# Mutating a nanobody against a PadR family regulator

The target is a PadR family transcriptional regulator from unclassified Actinomycetota: MASGNVGDVSFGARSSYLRSCALLLLTEGPKHGYELLVQLSERGYGDADPGGLYRALRSMEEEGLVCSSWEYGDFGPARRVYAVTEQGVVELRDSVATMRDMRRRLSRFLRHYRNLADESLATESAARAS

The starting nanobody, numbered sequentially along its chain, is: QVQLQESGGGLVQAGGSLRLSCVASGRTSGIDQMVWFRQAPGKERKFVAAIFFGTTLYAESVKGRFTISRDNAKNTVHLQMNSLKPEDTAVYYCHSYNEITDEEYWGKGTQVTVSS

This is the structural model for those sequences.
């Protein structure tokens, strides 16, 4: 995905692509913020955007879509473990519905463009032959 | 505030090695988590390696060739890069995030160029 601006056109404020990807990963089980960052990058869910991810996690926690707890180590600072809530699962399902609609609309757009490009090529071929 | 500074980049032939360092200065109490990213011209920024409370993680493209380590005495994280390939050419950035203060820290980057 390019910048978050494309997601804003196709998704509501609560359903941005980065947020939906984080929710999806959290359905696999609780994760630290750095685990989410790594998995988003390695699984090809877009640019590495650690600041955006952390802001999304905090915003989603304020909205009740994720929860967090502090995990304490013997010798280091505490770190957050995030988990998806029941409300977060509902939000994820709504986001998936929106993504399916977006895919359908994008497919229509690309098909229209291809048809116009094919018409242009046919016109150029006819002109050259005449 | 925290400042991150990368060093150790340069020009190296394929198969060679480089050692990057990221030194943290200022208010460093949250610098137990460090991530290396890289970005080639015109490409998206990509994860390379992370060190996180003794756990190390690597991108698949660098596993077995790169090693991340921490020197707590010097507030420094290192990235040892062996068996370098032209595909490793990029600006390498170190990054950290403090979850207590919600502060994000980036270095300015260090260029790594691997010639064939």
């Amino acid at each position: 995905m390019a910048s978050g601006n494309v997601g804003d056109v196709s998704f509501g404020a609560r359903s941005s692509y980065l947020r939906s990807c984080a929710l999806l990963l959290l359905t696999e089980g609780p994760k630290h913020g750095y685990e989410l960052l790594v998995q988003l990058s390695e699984r090809g869910y877009g640019d590495a955007d650690p600041g955006g991810l952390y802001r999304a996690l905090r915003s989603m926690e304020e909205e009740g879509l994720v929860c967090s707890s502090w995990e304490y180590g013997d010798f280091g600072p505490a770190r957050r473990v995030y988990a998806v809530t029941e409300q977060g699962v509902v939000e994820l399902r709504d986001s998936v519905a929106t993504m399916r609609d977006m895919r359908r609309r994008l497919s229509r757009f690309l098909r229209h463009y291809r048809n116009l490009a094919d018409e242009s090529l046919a016109t150029e071929s006819a002109a050259r032959a005449s | 505030q925290v400042q991150l500074q990368e060093s150790g980049g340069g020009l190296v032939q394929a198969g060679g090695s480089l050692r990057l360092s990221c030194v943290a200065s200022g208010r460093t109490s949250g610098i137990d988590q460090m991530v290396w990213f890289r970005q080639a011209p015109g490409k998206e920024r990509k994860f390379v390696a992370a060190i996180f409370f003794g756990t190390t993680l690597y991108a698949e493209s660098v596993k077995g060739r790169f090693t991340i380590s921490r020197d707590n005495a010097k507030n420094t994280v290192h990235l040892q890069m062996n068996s370098l390939k032209p595909e490793d050419t990029a600006v390498y950035y170190c990054h950290s995030y403090n979850e207590i203060t919600d502060e994000e820290y980036w270095g300015k980057g260090t260029q790594v160029t691997v010639s064939s």

All structures and outcomes here are computed predictions, untested by experiment.

## 1. F52Y/E104R

After F52Y/E104R, the binder is predicted to hold the target far more loosely than the starting nanobody, which remains the working design. In CDR2, F52 rests against target Y34 and R79; in CDR3, E104 hydrogen-bonds to the backbone of target G51. The added hydroxyl or the reversed charge could be responsible, but the mutant cannot be placed reliably.

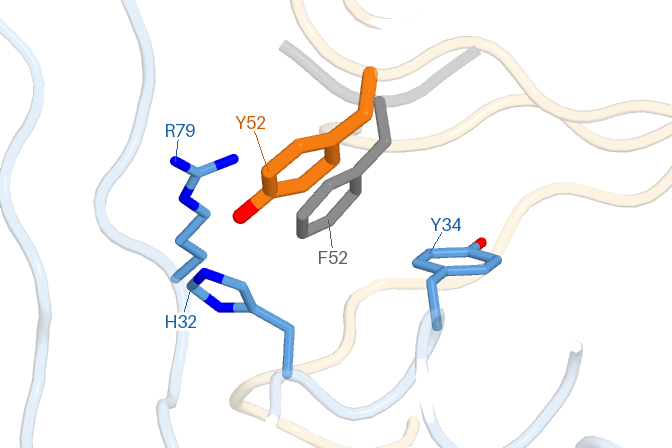
F52Y overlaid on the earlier pose, with the old side chain gray, the new one orange, and target H32, Y34 and R79 blue. The close-ups each come from a single predicted structure, whose polar contacts are dashed; the text counts only contacts that most of the models share.

## 2. V35Y/F52L/F53L/H95Y

In the model, V35Y/F52L/F53L/H95Y appears to compromise binding severely. The leucines replace CDR2 rings that cover target Y34, G76, P77 and R79. The tyrosines enlarge binder H95, which meets target P50, and binder V35, which has no stable target contact. Lost packing and crowding are both plausible, though no dependable complex emerges.

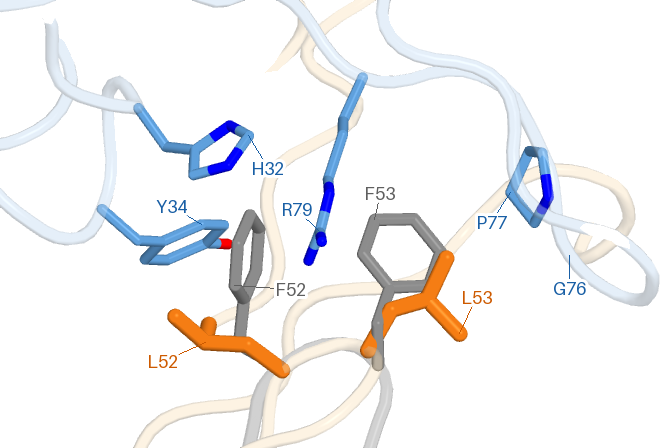
F53L/F52L overlaid on the earlier pose, near target Y34, P77 and R79.

## 3. V35T/F53W

Predicted affinity after V35T/F53W is greatly reduced. Threonine adds polarity at a CDR1 position without a steady target partner, while tryptophan enlarges the ring lying against target G76, P77 and R79. With the mutant's placement uncertain, contacts cannot explain the loss.

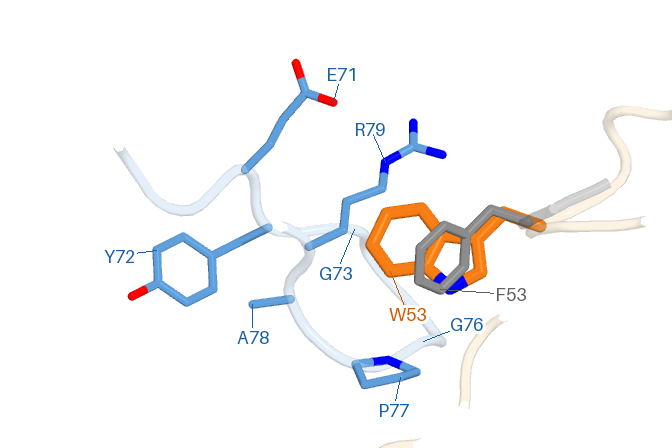
F53W overlaid on the earlier pose, beside target G76, P77 and R79.

## 4. D32G/L57D/Y97D/E104R

The D32G/L57D/Y97D/E104R mutant is modelled as a much weaker binder than the working design. It removes the CDR1 side chain touching target P77 and the CDR3 ring against target Y54, puts an acid near target V38, and reverses the charge beside target G51. Losing nonpolar packing may contribute, but the new contacts are unresolved.

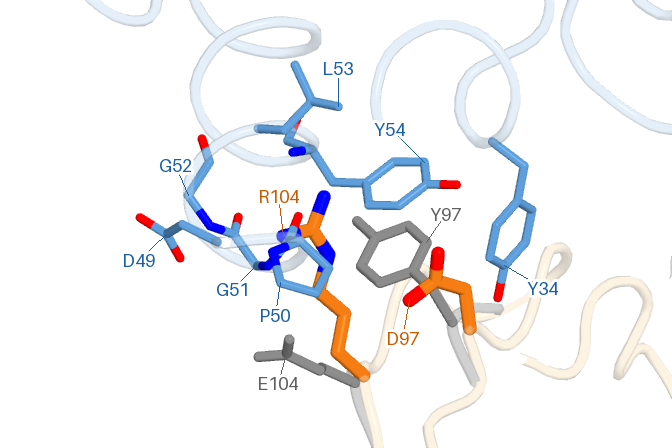
E104R/Y97D overlaid on the earlier pose, around target P50, G51 and Y54.

## 5. D32A/F53V/L57Y/E104Q

With D32A/F53V/L57Y/E104Q, the nanobody is expected to bind less tightly. Binder A32 still touches target P77, and binder Q104 keeps the hydrogen bond to target G51, so that bond needs no charge. In CDR2, Y57 trades a glancing contact with target V38 for packing against target Y34 and a hydrogen bond to target E35.

However, binder V53 only grazes the loop that phenylalanine covered. CDR3's E99 also gains target R79 but loses its packing with target Y54 and R80 and its hydrogen bond to target Y82. These losses may outweigh the gains.

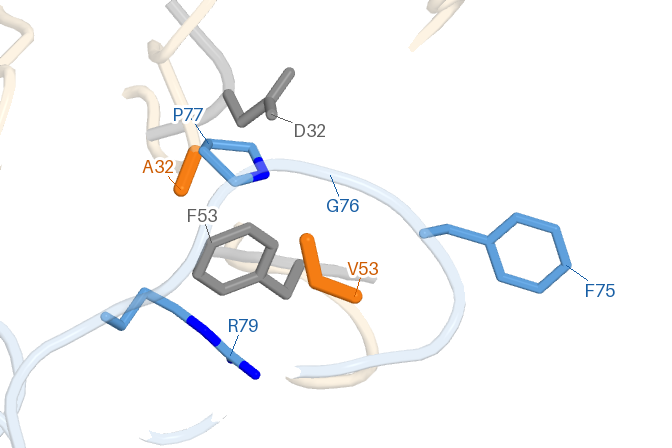
F53V/D32A beside target F75, G76, P77 and R79.

## 6. G30V/F53W

After G30V/F53W, the binder shows a predicted gain in affinity and becomes the working design. Its W53 lies against target P77 and R79, much as phenylalanine did, and CDR1 position 30 makes no lasting contact before or after. The contacts therefore leave the gain unexplained. Since F53W also appears in mutant 3, that loss probably reflects V35T or its pairing with tryptophan.

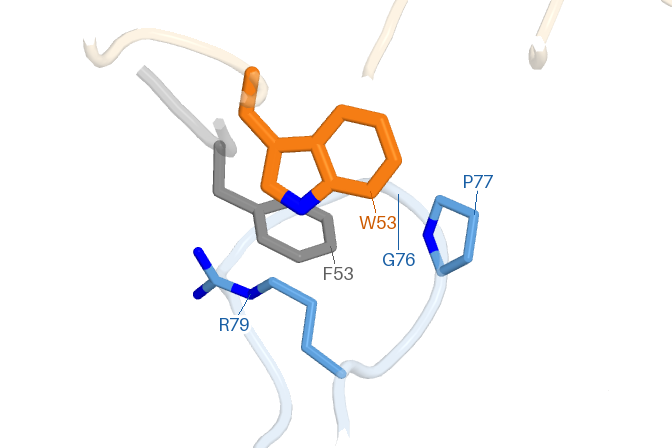
F53W beside target G76, P77 and R79.

## 7. F52M/W53S/A59G/I100L

After F52M/W53S/A59G/I100L, the binder is predicted to hold the target more tightly, and all four mutations join the working design. Binder M52 reaches both target Y34 and R79, whereas F52 in the preceding design meets only the tyrosine. Binder S53 gives up packing on target P77 and R79, instead touching target F75 and hydrogen-bonding through its own backbone to target R79. A flexible chain beside a small residue may let CDR2 fit closely around this arginine.

Binder G59 still skims target E42, and L100 in CDR3 retains the contact with target W70. Elsewhere, binder D32 regains target P77, while framework F47 loses target E42. No single mutation can be credited.

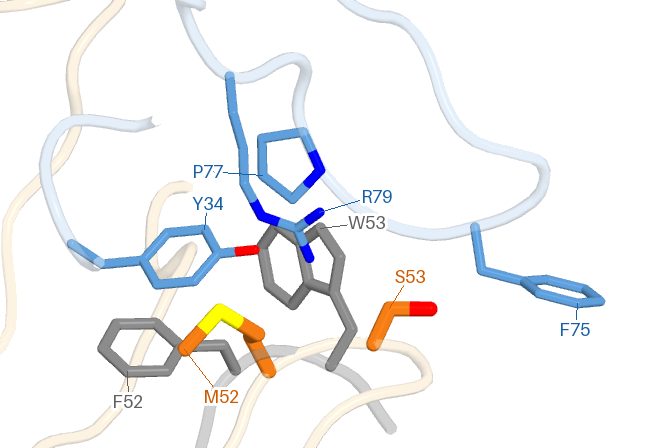
W53S/F52M among target Y34, F75, P77 and R79.

## 8. Y97F/L100D

By prediction, Y97F/L100D appears to compromise binding. Binder F97 stays against target Y54 without its hydroxyl, but binder D100 hardly reaches target W70. A short, charged side chain is a poor substitute for leucine against an indole ring, making L100D the likelier cause.

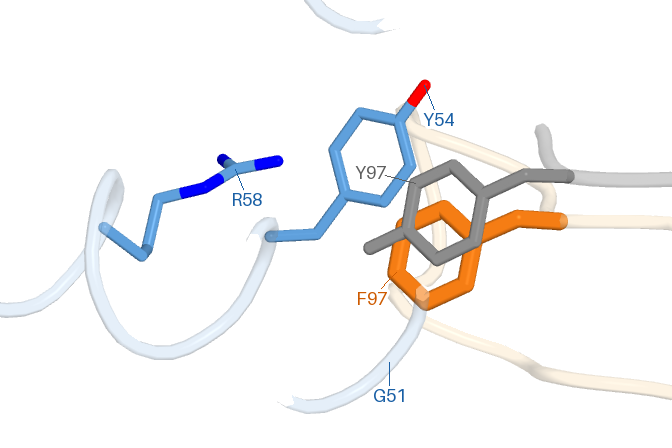
Y97F near target G51, Y54 and R58.

## 9. Q33K/Y97G

Computed affinity after Q33K/Y97G is sharply reduced. Both original residues engage target Y54: CDR1's Q33 by a hydrogen bond and CDR3's Y97 by packing. Lysine cannot accept a hydrogen bond as glutamine can, and glycine removes the ring, so both interactions may suffer. No trustworthy pose confirms this.

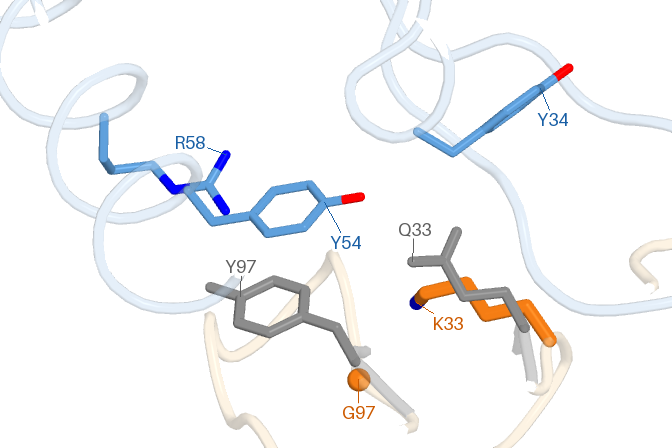
Q33K/Y97G overlaid on the earlier pose, near target Y34, Y54 and R58.

## 10. S53N/E99Q/D102E/E104W

The S53N/E99Q/D102E/E104W mutant is predicted to be a far weaker binder. In the working design, E99 hydrogen-bonds to target Y82 and the backbone of target R80, while binder D102 forms a salt bridge with target R58. Neutralizing one acid and lengthening the other could disturb these bonds, as could added bulk beside target R79 and G51. The mutant's position is too uncertain to separate these effects.

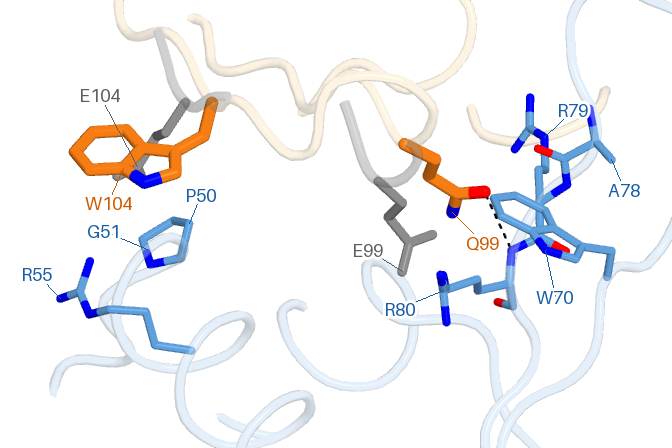
E99Q/E104W with target P50, G51, W70 and R80.

## 11. S53R/L100F

With S53R/L100F, the nanobody is expected to bind less tightly. Binder F100 preserves packing with target W70. Binder R53 hydrogen-bonds to the backbone of target P77, but loses serine's contacts and lies against the likewise positive target R79, which binder M52 no longer covers. Charge repulsion is a reasonable explanation.

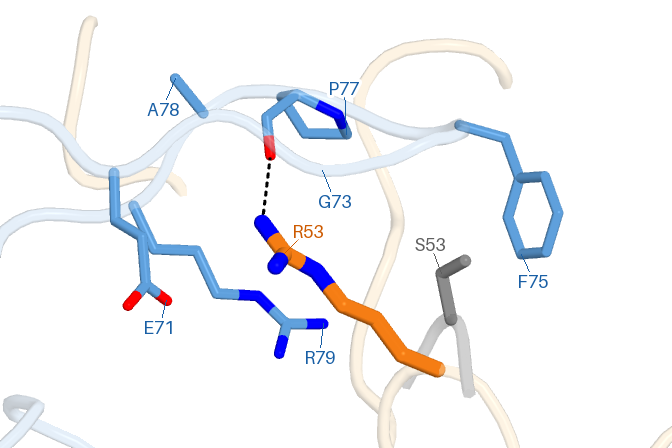
S53R beside target F75, P77 and R79.

## 12. D32S/S53D/D102G/E104D

After D32S/S53D/D102G/E104D, the binder shows a large predicted loss in affinity. The salt bridge to target R79 merely moves from binder position 32 to 53, while the one to target R58 disappears. Binder D104, a carbon shorter than glutamate, no longer hydrogen-bonds to target G51. Binder R45 and E99 also each lose a hydrogen bond, to the backbones of target A48 and R80 respectively. One new charge pair apparently cannot repay these losses.

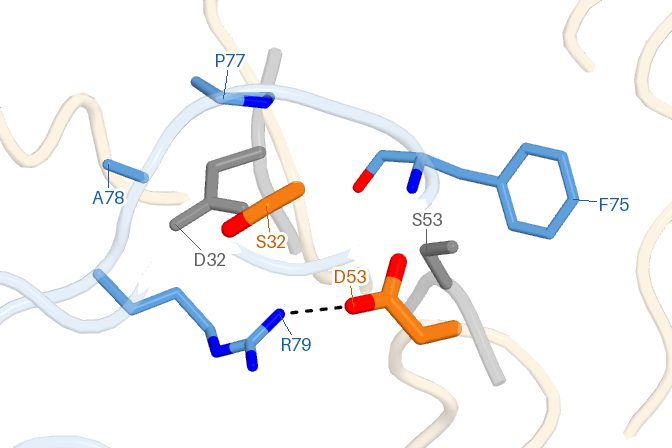
S53D/D32S near target F75, P77 and R79.

## 13. Q33W/L100Y

After Q33W/L100Y, the modelled binder holds the target much more loosely. Its W33 exchanges a hydrogen bond to target Y54 for packing across target Y34, L37 and Y54, and its Y100 still meets target W70. Meanwhile, binder E99 loses its packing with target Y54 and its bond to target Y82. The larger rings may displace this glutamate, offsetting their added contact.

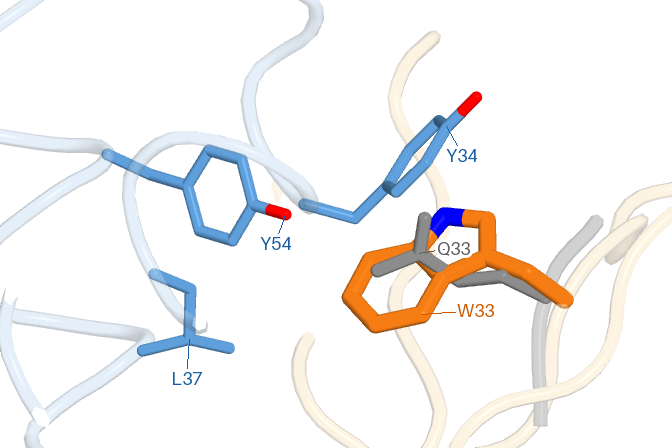
Q33W among target Y34, L37 and Y54.

## 14. L57F/E104T

In the model, L57F/E104T appears to weaken binding greatly. Binder L57 rests on target Y34 in the working design, where a rigid ring might fit poorly, and threonine may be too short to reach target G51. Both ideas are tentative because the mutant has no reliable placement.

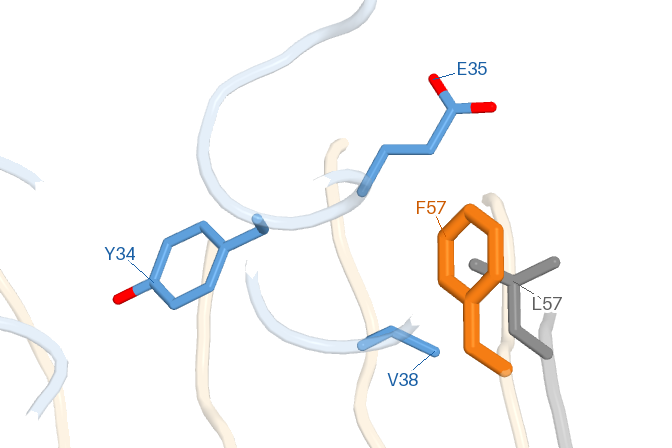
L57F near target Y34, E35 and V38.

## 15. S53L/E99S

Predicted affinity after S53L/E99S falls steeply. Binder S99 keeps none of glutamate's contacts with target Y54, W70, R80 and Y82. Binder L53 touches target P77 but loses the backbone hydrogen bond to target R79. Framework F37 and R45 also lose packing with target L37 and A48 respectively, suggesting that the disturbance spreads beyond the loops.

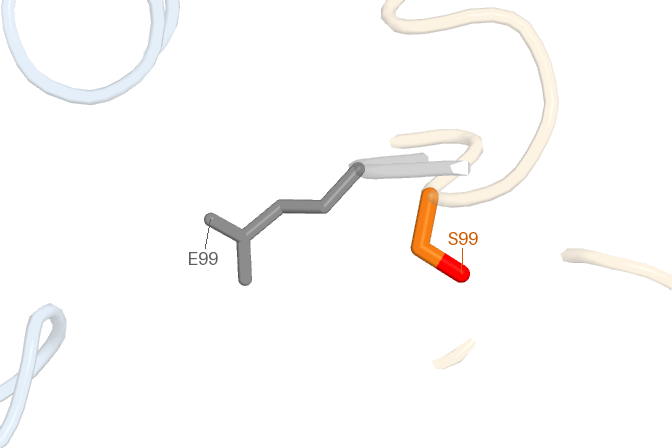
E99S with the old binder overlaid on the new pose and no target residue near enough to draw.

## What this target wants from a binder

The best predicted binder is mutant 7, carrying G30V/F52M/F53S/A59G/I100L relative to the start, with an interface modelled at moderate confidence: QVQLQESGGGLVQAGGSLRLSCVASGRTSVIDQMVWFRQAPGKERKFVAAIMSGTTLYGESVKGRFTISRDNAKNTVHLQMNSLKPEDTAVYYCHSYNELTDEEYWGKGTQVTVSS

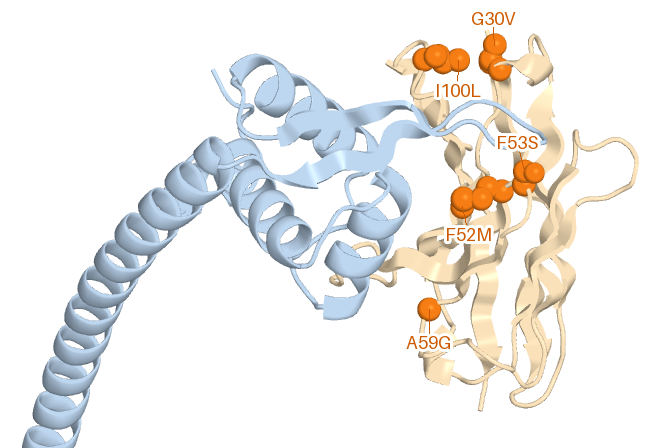
The final complex, with the target pale blue, the binder pale orange, and side chains that differ from the start as orange spheres.

The predictions favor three acids in CDR3: E99 bonding to target R80 and Y82, D102 pairing with target R58, and E104 reaching the backbone of target G51. They also favor an aromatic ring at binder position 97 and a hydrogen-bonding glutamine at 33 around target Y54, plus an aliphatic residue at binder position 100 against target W70.

Around target R79, the preferred binder combination is acidic D32, flexible M52 and small S53, with binder L57 against target Y34. The binder's unchanged F37, R45, F47, H95 and W106 engage the target stretch from L37 to P50.

The predictions argue against positive charge beside target R79, shortened CDR3 acids, an acid facing target W70, and extra bulk at binder position 33. Every mutant combines several changes, so each of these preferences remains an inference.